Q: The target is the class II aldolase/adducin N-terminal domain-containing protein from Myxococcia, and the binder is a 73-residue minibinder.

Target sequence: MNDGIIELLHDDEARLRAGALFGNPGDSLSLRIPGREELVLVTPEGPDPAAFPFKATGLEAADLHATIYRHRKDAGGILVGQTPWSAALASVGAKIPALFDEQARHIGSAGAPIPKGDHERLLRALGRGANVAIYGDCRICIGTTPNRVVFNAELFEKCAKAFVIACADGGRIRELPSWVRRVAGTRLRRDQNRAASSYAAGRIPEGMDGYG

Starting binder sequence: MSDEELIRRLRDNLEILEKMPPSAPPERLREISREVVSDIRELDRNGKLDPEVQKLIAASLKEAFKQIRRRRR

Here is the predicted structure of the unmutated complex.
Amino acid sequence: MNDGIIELLHDDEARLRAGALFGNPGDSLSLRIPGREELVLVTPEGPDPAAFPFKATGLEAADLHATIYRHRKDAGGILVGQTPWSAALASVGAKIPALFDEQARHIGSAGAPIPKGDHERLLRALGRGANVAIYGDCRICIGTTPNRVVFNAELFEKCAKAFVIACADGGRIRELPSWVRRVAGTRLRRDQNRAASSYAAGRIPEGMDGYG
Amino acid sequence: MSDEELIRRLRDNLEILEKMPPSAPPERLREISREVVSDIRELDRNGKLDPEVQKLIAASLKEAFKQIRRRRR
């Protein structure tokens, strides 16, 4: 087993817990093992990190993560769980607009909340390159690197907070102009393509850990 | 208004939103929502939205949106 990947997983877990973004029952966090069709996964209530293949094993969390990794070759890490603002966002029920440049640049289009069990809609939304989806009451967050998982989770919680509060205010939502979203999406897709190549070559992508 | 008074008012208003009957006037809903948003923003400016306060606010808004969606007919 790659001790380096386990250390990165523990680092991500610690950072996510410190921000209250991981730790509830039913949460799960994983990283891709570069160059292999395997992931390492940790849950708050489960045993120490364990490796799982990208195929059905019968363990619900591992199977969901494996399905996403098979669908998204660029994914280096996956976080699934419920957080306060993402759960509130699920109750709003509306499509999530792109409010911030960083959101468009690193998360892409999150779409409308997806009912739990609708795997076809989930994979379709993720297949278009989104790094966040609302699935049931949980958010699913994808990062091209271990650090991007943490950064994207932090960013999305801020986006969810802003959107939920704006909805409660009844105010107008000012979405980014479509050309801004298109430019940001092109850059995001380029990062994702490079990440997929890096993981296929057995390496974690470099140069993707900025907030900019 | 003190941060303690803001938090108390916010908590009271969130409870009202959660329990608001379907027959309540739309103006009443808007008044309470406006005050809730104002108090959240003021606490946020003051650096007083710690994780526990945010957790309570988000949970209450989650329930309020669920009830609003159920009542829309």
């Amino acid at each position: 087993m790659n001790d380096g990947i386990i250390e990165l997983l523990h680092d991500d877990e610690a950072r996510l817990r410190a921000g209250a973004l991981f730790g509830n029952p039913g949460d799960s966090l994983s990283l891709r093992i570069p160059g292999r069709e395997e992931l390492v996964l940790v849950t708050p209530e489960g045993p120490d990190p364990a490796a799982f293949p990208f195929k059905a094993t019968g363990l619900e969390a591992a199977d969901l993560h494996a399905t996403i990794y098979r669908h998204r070759k660029d994914a280096g890490g996956i976080l699934v769980g419920q957080t306060p603002w993402s759960a509130a966002l699920a109750s709003v029920g509306a499509k999530i607009p792109a409010l911030f440049d960083e959101q468009a640049r690193h998360i892409g289009s999150a779409g409308a909340p997806i009912p739990k069990g609708d795997h076809e809609r989930l994979l379709r939304a993720l297949g278009r390159g989104a790094n966040v989806a609302i699935y049931g009451d949980c958010r699913i967050c994808i990062g091209t690197t271990p650090n991007r998982v943490v950064f994207n989770a932090e960013l999305f919680e801020k986006c969810a907070k802003a959107f939920v509060i704006a909805c409660a205010d009844g105010g107008r939502i000012r979405e980014l102009p479509s050309w801004v979203r298109r430019v940001a999406g092109t850059r995001l897709r380029r990062d994702q393509n490079r990440a997929a190549s890096s993981y296929a070559a057995g390496r974690i992508p470099e140069g993707m850990d900025g907030y900019g | 208004m003190s941060d303690e008074e803001l938090i108390r008012r916010l908590r009271d208003n969130l409870e009202i939103l959660e329990k608001m009957p379907p027959s309540a006037p739309p103006e009443r809903l808007r008044e309470i929502s406006r005050e809730v948003v104002s108090d959240i923003r003021e606490l946020d400016r003051n650096g007083k939205l710690d994780p526990e306060v945010q957790k309570l606010i988000a949970a209450s808004l989650k329930e309020a949106f669920k009830q609003i969606r159920r009542r829309r007919r």

Structures and outcomes here are all computed, not measured: each effect comes from comparing how a structure prediction model rates the interfaces. Take E18Q first, on helix 1 of the binder. Does this variant retain, exceed or fall short of the predicted binding of the parent sequence?

A: It falls short of it, by prediction. E18 has no steady contact with the target, and neither does Q18. The mutation removes a negative charge away from the interface, and the contacts don't explain why that costs anything. The parent sequence stays as it was.

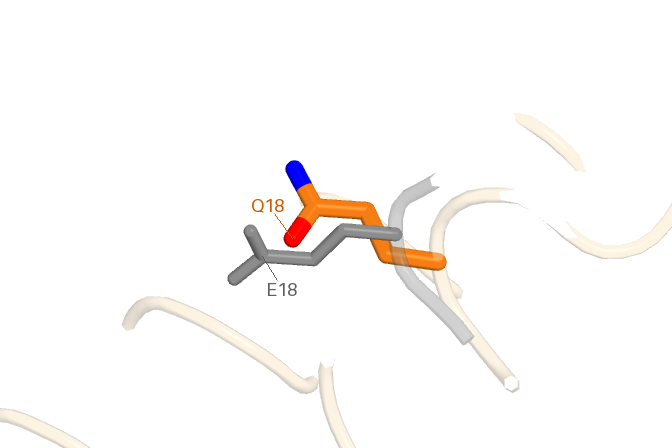
Close-up of E18Q, with the old side chain in gray and the new one in orange; no target residue is close enough to be drawn. Each close-up shows one of several predicted models, with close polar atoms joined by dashes; the description keeps to bonds found in a majority of the models.

Q: Next is R41F/K62Q/F65S, with R41 on helix 2 and the other two on helix 3. Is binding lost with these three together?

A: Yes, predicted binding declines sharply, and the model no longer places the binder with confidence. In the parent sequence, R41 forms a salt bridge with the target's D169. K62 lies against the target's A87 and A88, pairs with D137 through its charge, and hydrogen-bonds to S91 through its backbone. F65 fills a patch made by the target's S91, V92, C167 and A168. The variant gives up two positive charges and a large aromatic ring, which probably weakens both the polar and the greasy parts of the interface. The three mutations came together, so the loss can't be pinned on one of them.

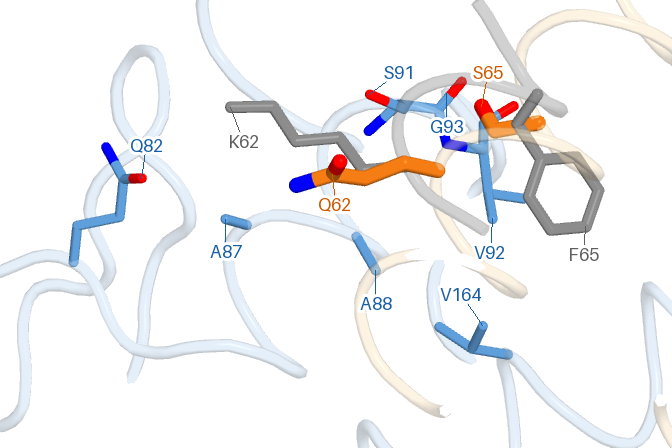
Close-up of F65S and K62Q, the variant laid onto the earlier design's pose, with the target's Q82, A87, A88, S91, V92, G93 and V164.

Q: Can I order L49F, in the loop between helices 2 and 3, without worrying about losing binding?

A: No, binding likely drops, and by a lot. L49 only grazes the target's K161, so little direct contact is at stake, yet the predicted pose becomes unreliable with F49. The bulkier aromatic ring may not fit in this loop, but the contacts alone don't settle the reason.

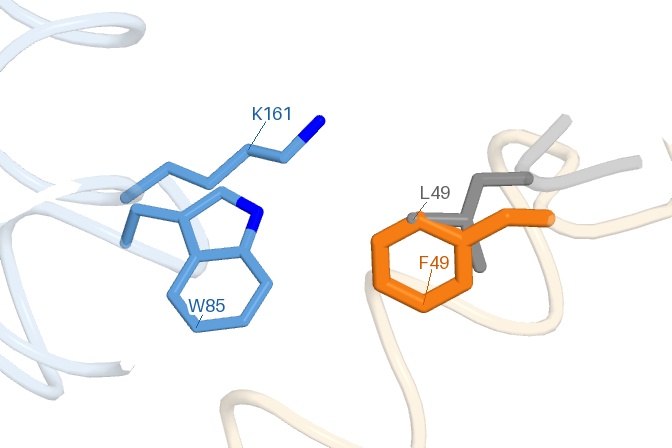
Close-up of L49F, with the target's W85 and K161.

Q: What is S38R/Q54D/K66D likely to do to binding? S38 is on helix 2, and the other two are on helix 3.

A: Likely enhance it, so this variant becomes the new parent sequence. Q54 already packs on the target's W85 and hydrogen-bonds to it. D54 keeps both contacts and adds a salt bridge with the target's K161. K66 merely brushes the target's S91, whereas D66 hydrogen-bonds to it, and the neighboring K62 now reaches S91 with its side chain. R38 makes no steady contact, as was true of S38. A negative charge facing K161 is a plausible source of the gain, but the three mutations aren't separated here.

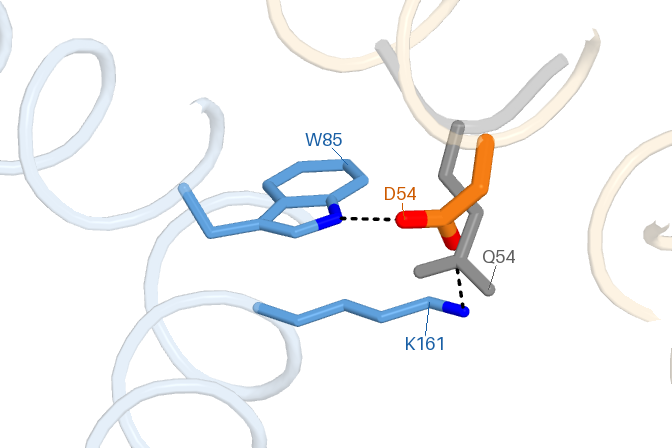
Close-up of Q54D, with the target's W85 and K161.

Q: Evaluate A58Y, on helix 3: better binder, worse binder, or equivalent?

A: Worse binder by prediction, and by a large margin. A58 is a small residue lying against the target's P84 and W85. With Y58 there is no longer a trustworthy placement of the binder. The likely reason is size: a tyrosine needs far more room than an alanine where the two proteins already touch.

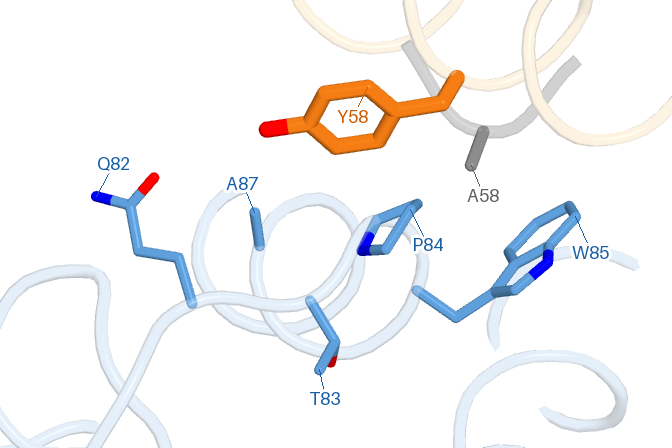
Close-up of A58Y, the variant laid onto the earlier design's pose, with the target's Q82, T83, P84, W85 and A87.

Q: Determine whether D66H, on helix 3, retains, exceeds or falls short of the binding of the parent sequence.

A: It retains it, as far as the model can tell. D66 hydrogen-bonds to the target's S91, while H66 only skims that residue. K62 also trades its side-chain hydrogen bond to S91 for one from its backbone. Since S91 is still held by K62, the weaker contact at 66 may matter little. The parent sequence is unchanged.

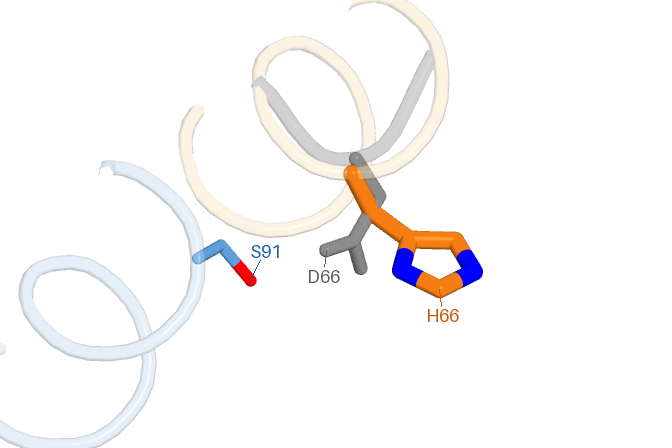
Close-up of D66H, with the target's S91.

Q: Is binding lost with L61M/D66L/R69T, all on helix 3?

A: Yes, predicted binding declines heavily, and the binder settles in a different pose. In the parent sequence, L61 packs on the target's W85 and V164, D66 hydrogen-bonds to S91, and R69 lies against S91. In the variant, M61 meets the target's V180, V183 and A184 instead, while L66 and T69 touch nothing steadily. Losing polar groups near S91 may help loosen the original placement, but no single mutation can be blamed.

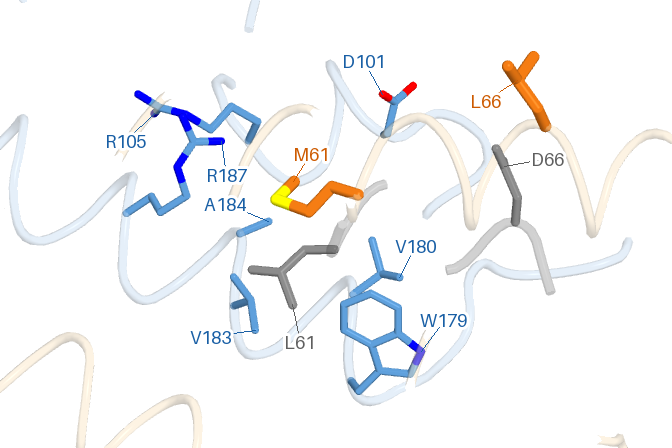
Close-up of L61M and D66L, the old binder laid onto the new pose, with the target's D101, R105, W179, V180, V183, A184 and R187.

Q: Can I order D66E without worrying about losing binding?

A: Yes, binding should hold steady. E66 keeps the negative charge and the hydrogen bond to the target's S91, though K62 loses its own hydrogen bond there. The longer acid probably does much the same job as the shorter one. With no predicted gain, D66 stays.

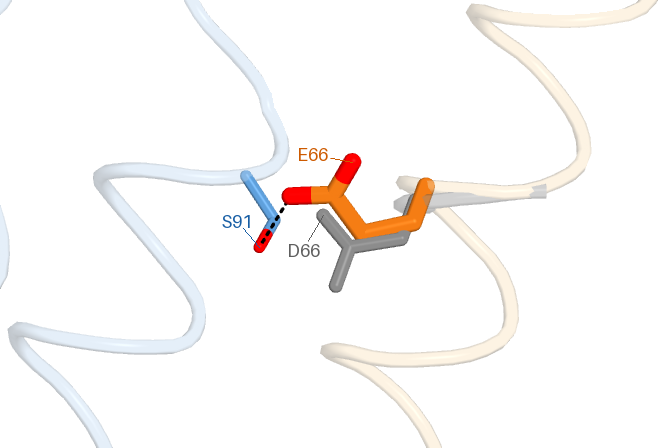
Close-up of D66E, with the target's S91.

Q: What is A58V likely to do to binding?

A: Likely diminish it, and severely. Valine is only modestly larger than alanine, yet the model again loses a confident pose. A58 sits against the target's P84 and W85, and the result fits the idea that this spot has almost no spare room.

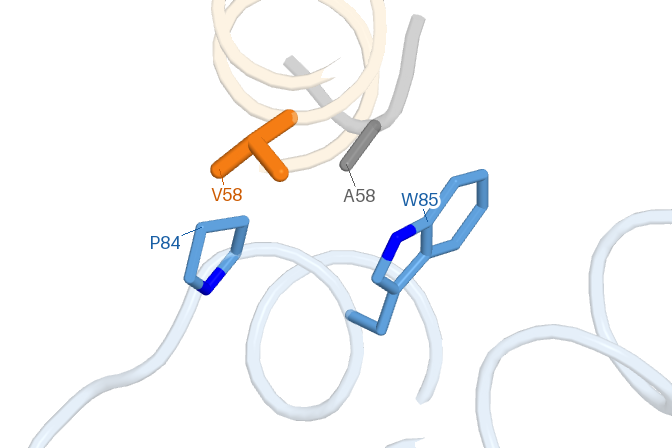
Close-up of A58V, the variant laid onto the earlier design's pose, with the target's P84 and W85.

Q: Evaluate F65I, on helix 3: better binder, worse binder, or equivalent?

A: Much the worse binder by prediction. F65 covers the target's S91, V92, C167 and A168, and with I65 the model can't place the binder reliably. Isoleucine is also greasy, so greasiness alone seems insufficient. The broad, flat ring of phenylalanine probably fills this patch better.

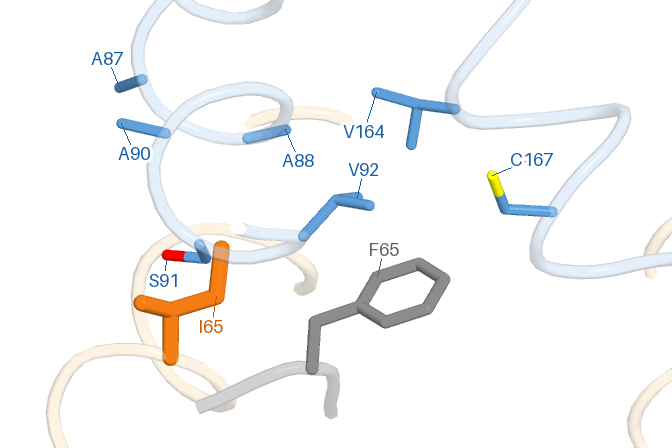
Close-up of F65I, the variant laid onto the earlier design's pose, with the target's A87, A88, A90, S91, V92, V164 and C167.

Q: Determine whether P26E, at helix 2, retains, exceeds or falls short of the binding of the parent sequence.

A: It exceeds it in the predictions, and E26 is carried forward. Neither P26 nor E26 has a steady contact with the target. The visible change is farther along helix 2, where R34 and R41 now pack on the target's D169. Those contacts may contribute to the gain, but the model doesn't show how the mutation brings them about.

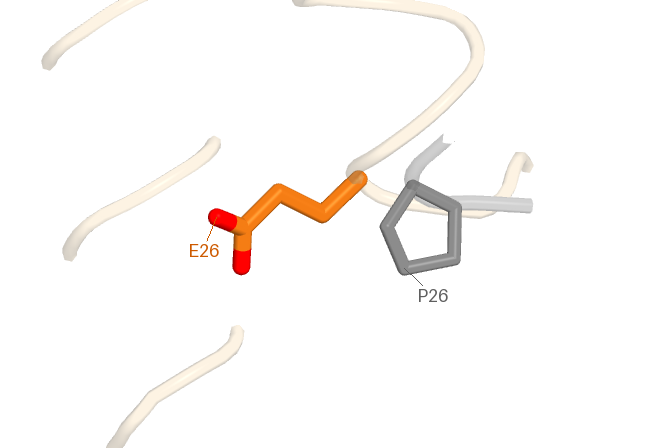
Close-up of P26E, the old binder laid onto the new pose; no target residue is close enough to be drawn.

Q: Is binding lost with R41W, on helix 2?

A: Yes, predicted binding declines by a wide margin. R41 packs on the target's D169 and forms a salt bridge with it. W41 rests on the target's I165 instead, and the salt bridge between the binder's D44 and the target's K161 disappears too. Tryptophan brings surface but no positive charge, so it can't replace the pairing with D169.

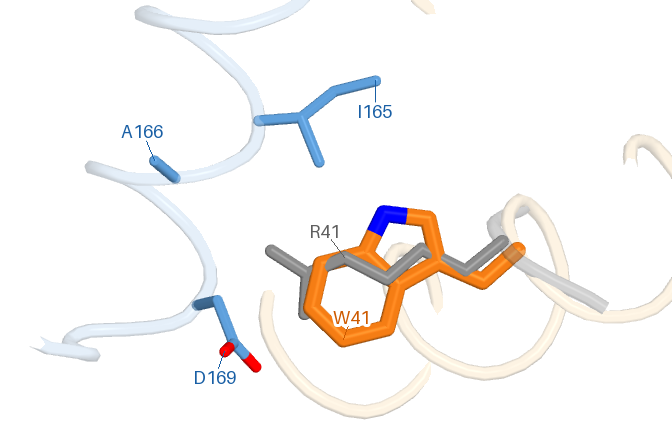
Close-up of R41W, with the target's I165, A166 and D169.

Q: Can I order I40A, also on helix 2, without worrying about losing binding?

A: Yes, binding should improve, and A40 joins the parent sequence. I40 only just reaches the target's I165, and A40 makes no steady contact at all. So little is given up, but the contacts don't explain why the prediction gets better.

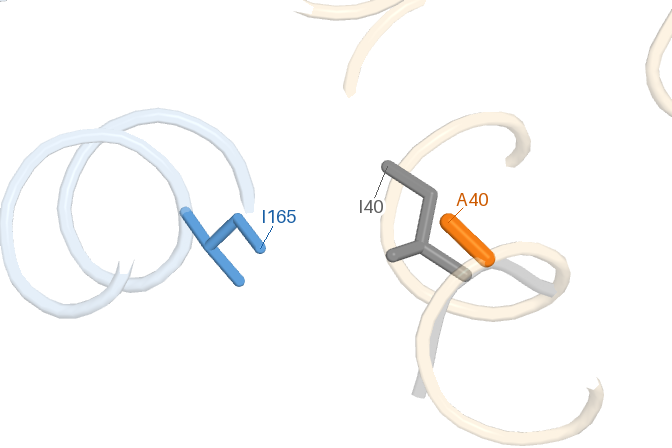
Close-up of I40A, with the target's I165.

Q: What is K55V, on helix 3, likely to do to binding?

A: Likely nothing. K55 packs on the target's P84, and V55 does the same. The lysine's charge has no partner among the target contacts, which probably makes it dispensable here. K55 stays in the parent sequence.

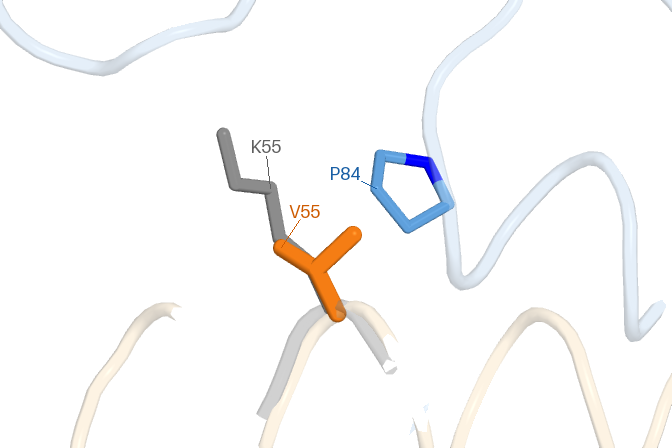
Close-up of K55V, with the target's P84.

Q: Evaluate I57L, on helix 3: better binder, worse binder, or equivalent?

A: Equivalent, by prediction. Both I57 and L57 pack on the target's W85. The two side chains are equally greasy and similar in size, so either probably serves against that aromatic ring. I57 is kept.

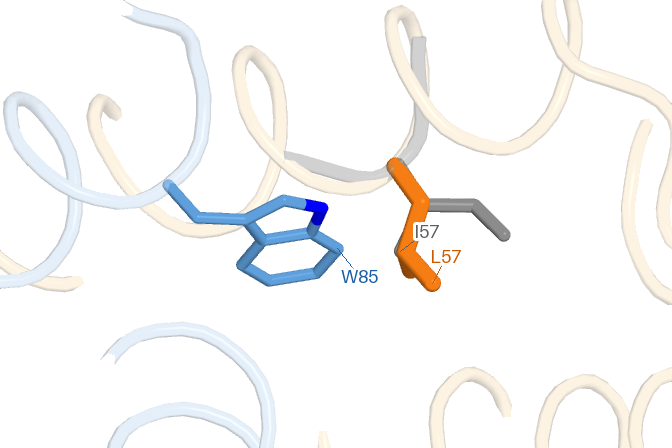
Close-up of I57L, with the target's W85.

Q: Determine whether K62L, on helix 3, retains, exceeds or falls short of the binding of the parent sequence.

A: It falls far short of it in the predictions, and the confident pose is gone. K62 lies over the target's A87 and A88 and hydrogen-bonds to S91. Leucine could still offer greasy contact, but its side chain has neither a charge nor a hydrogen-bonding group. That missing polar end is the likely problem.

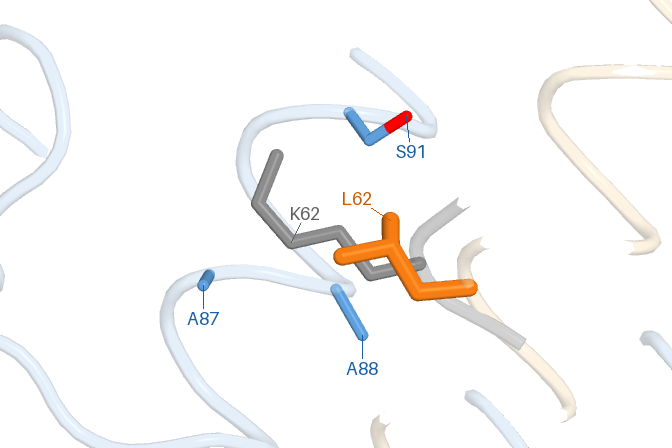
Close-up of K62L, with the target's A87, A88 and S91.

Q: Is binding lost with R34G/K62Y/D66S? R34 is on helix 2, and the other two are on helix 3.

A: Yes, a large decline is predicted. R34 packs on the target's D169, while G34 has no side chain to do so and only skims A168 and D169. Y62 still covers the target's A87 and A88 and touches S91, but the hydrogen bond from K62 is gone. D66 also hydrogen-bonds to S91, where S66 makes only slight contact. Fewer polar links probably hurt, though the share of each mutation is unknown.

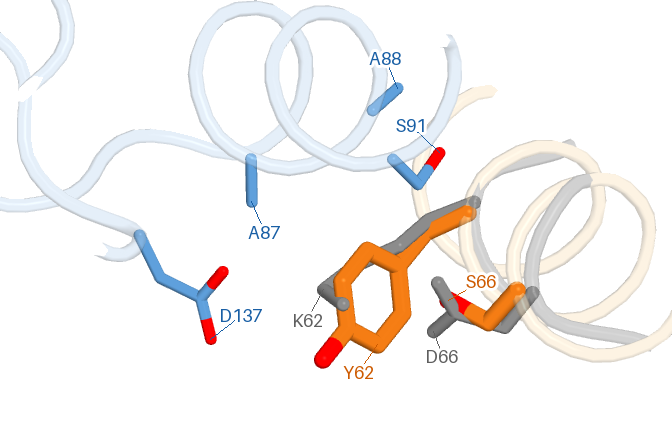
Close-up of K62Y and D66S, with the target's A87, A88, S91 and D137.

Q: Can I order D54E/K55M/A58M, all on helix 3, without worrying about losing binding?

A: No, binding likely drops a great deal, with no dependable pose left. D54 packs on the target's W85, hydrogen-bonds to it and forms a salt bridge with K161. K55 packs on P84, and A58 lies against P84 and W85. E54 keeps the negative charge, so charge loss isn't the issue. The bulk of M58 is a reasonable suspect, given A58Y and A58V, but this variant doesn't isolate it.

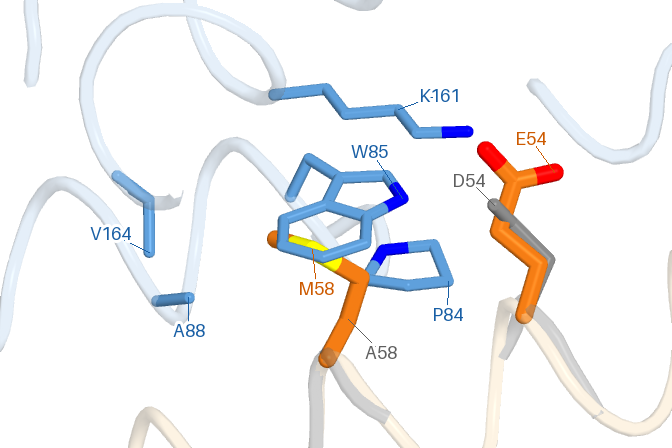
Close-up of D54E and A58M, the variant laid onto the earlier design's pose, with the target's P84, W85, A88, K161 and V164.

Q: Which sequence comes out best overall, and how does it differ from the start?

A: The best is the parent sequence as it now stands, carrying P26E, S38R, I40A, Q54D and K66D. Its predicted binding is far better than the starting design's, and its modelled interface is confident. R38, which had no steady contact when introduced, now forms a salt bridge with the target's D169.

Final binder sequence: MSDEELIRRLRDNLEILEKMPPSAPEERLREISREVVRDARELDRNGKLDPEVDKLIAASLKEAFDQIRRRRR

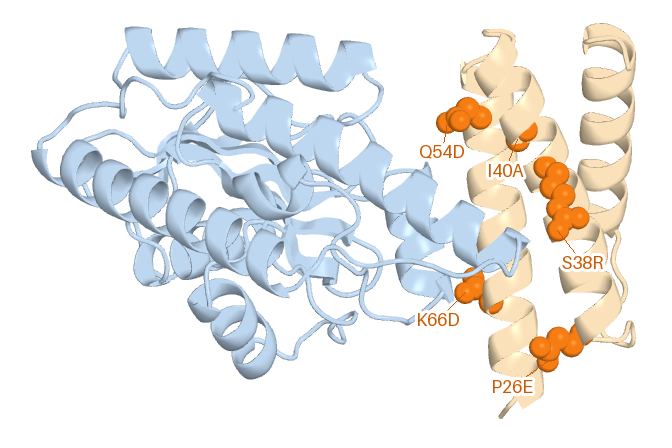
The whole final complex, with the target in pale blue, the binder in pale orange and the side chains that differ from the start as orange spheres.

Q: What does this target want from a binder?

A: The predictions favor two binder helices that combine a close greasy fit with well-placed charges.

On helix 3, keep position 58 as small as alanine, because even valine is predicted to be costly beside the target's P84 and W85. Keep phenylalanine at 65, since isoleucine falls far short. Position 57 accepts isoleucine or leucine against W85, and 55 accepts lysine or valine against P84. L61 also packs on W85 and V164, but its replacement was tried only alongside other mutations.

Charge matters around the rim. Keep arginine at 41, facing the target's D169, and avoid tryptophan there. R34 and R38 also meet D169, though neither is tested alone. D44 and D54 face the target's K161, and the benefit of D54 came in a group. Keep lysine at 62 for its hydrogen bond to S91, and avoid leucine. Position 66 tolerates aspartate, glutamate or histidine, while leucine and serine appear only in losing combinations.

Finally, don't treat residues away from the interface as free to change. E18Q and L49F are predicted to hurt, while P26E and I40A are predicted to help, and direct contacts explain none of the four well.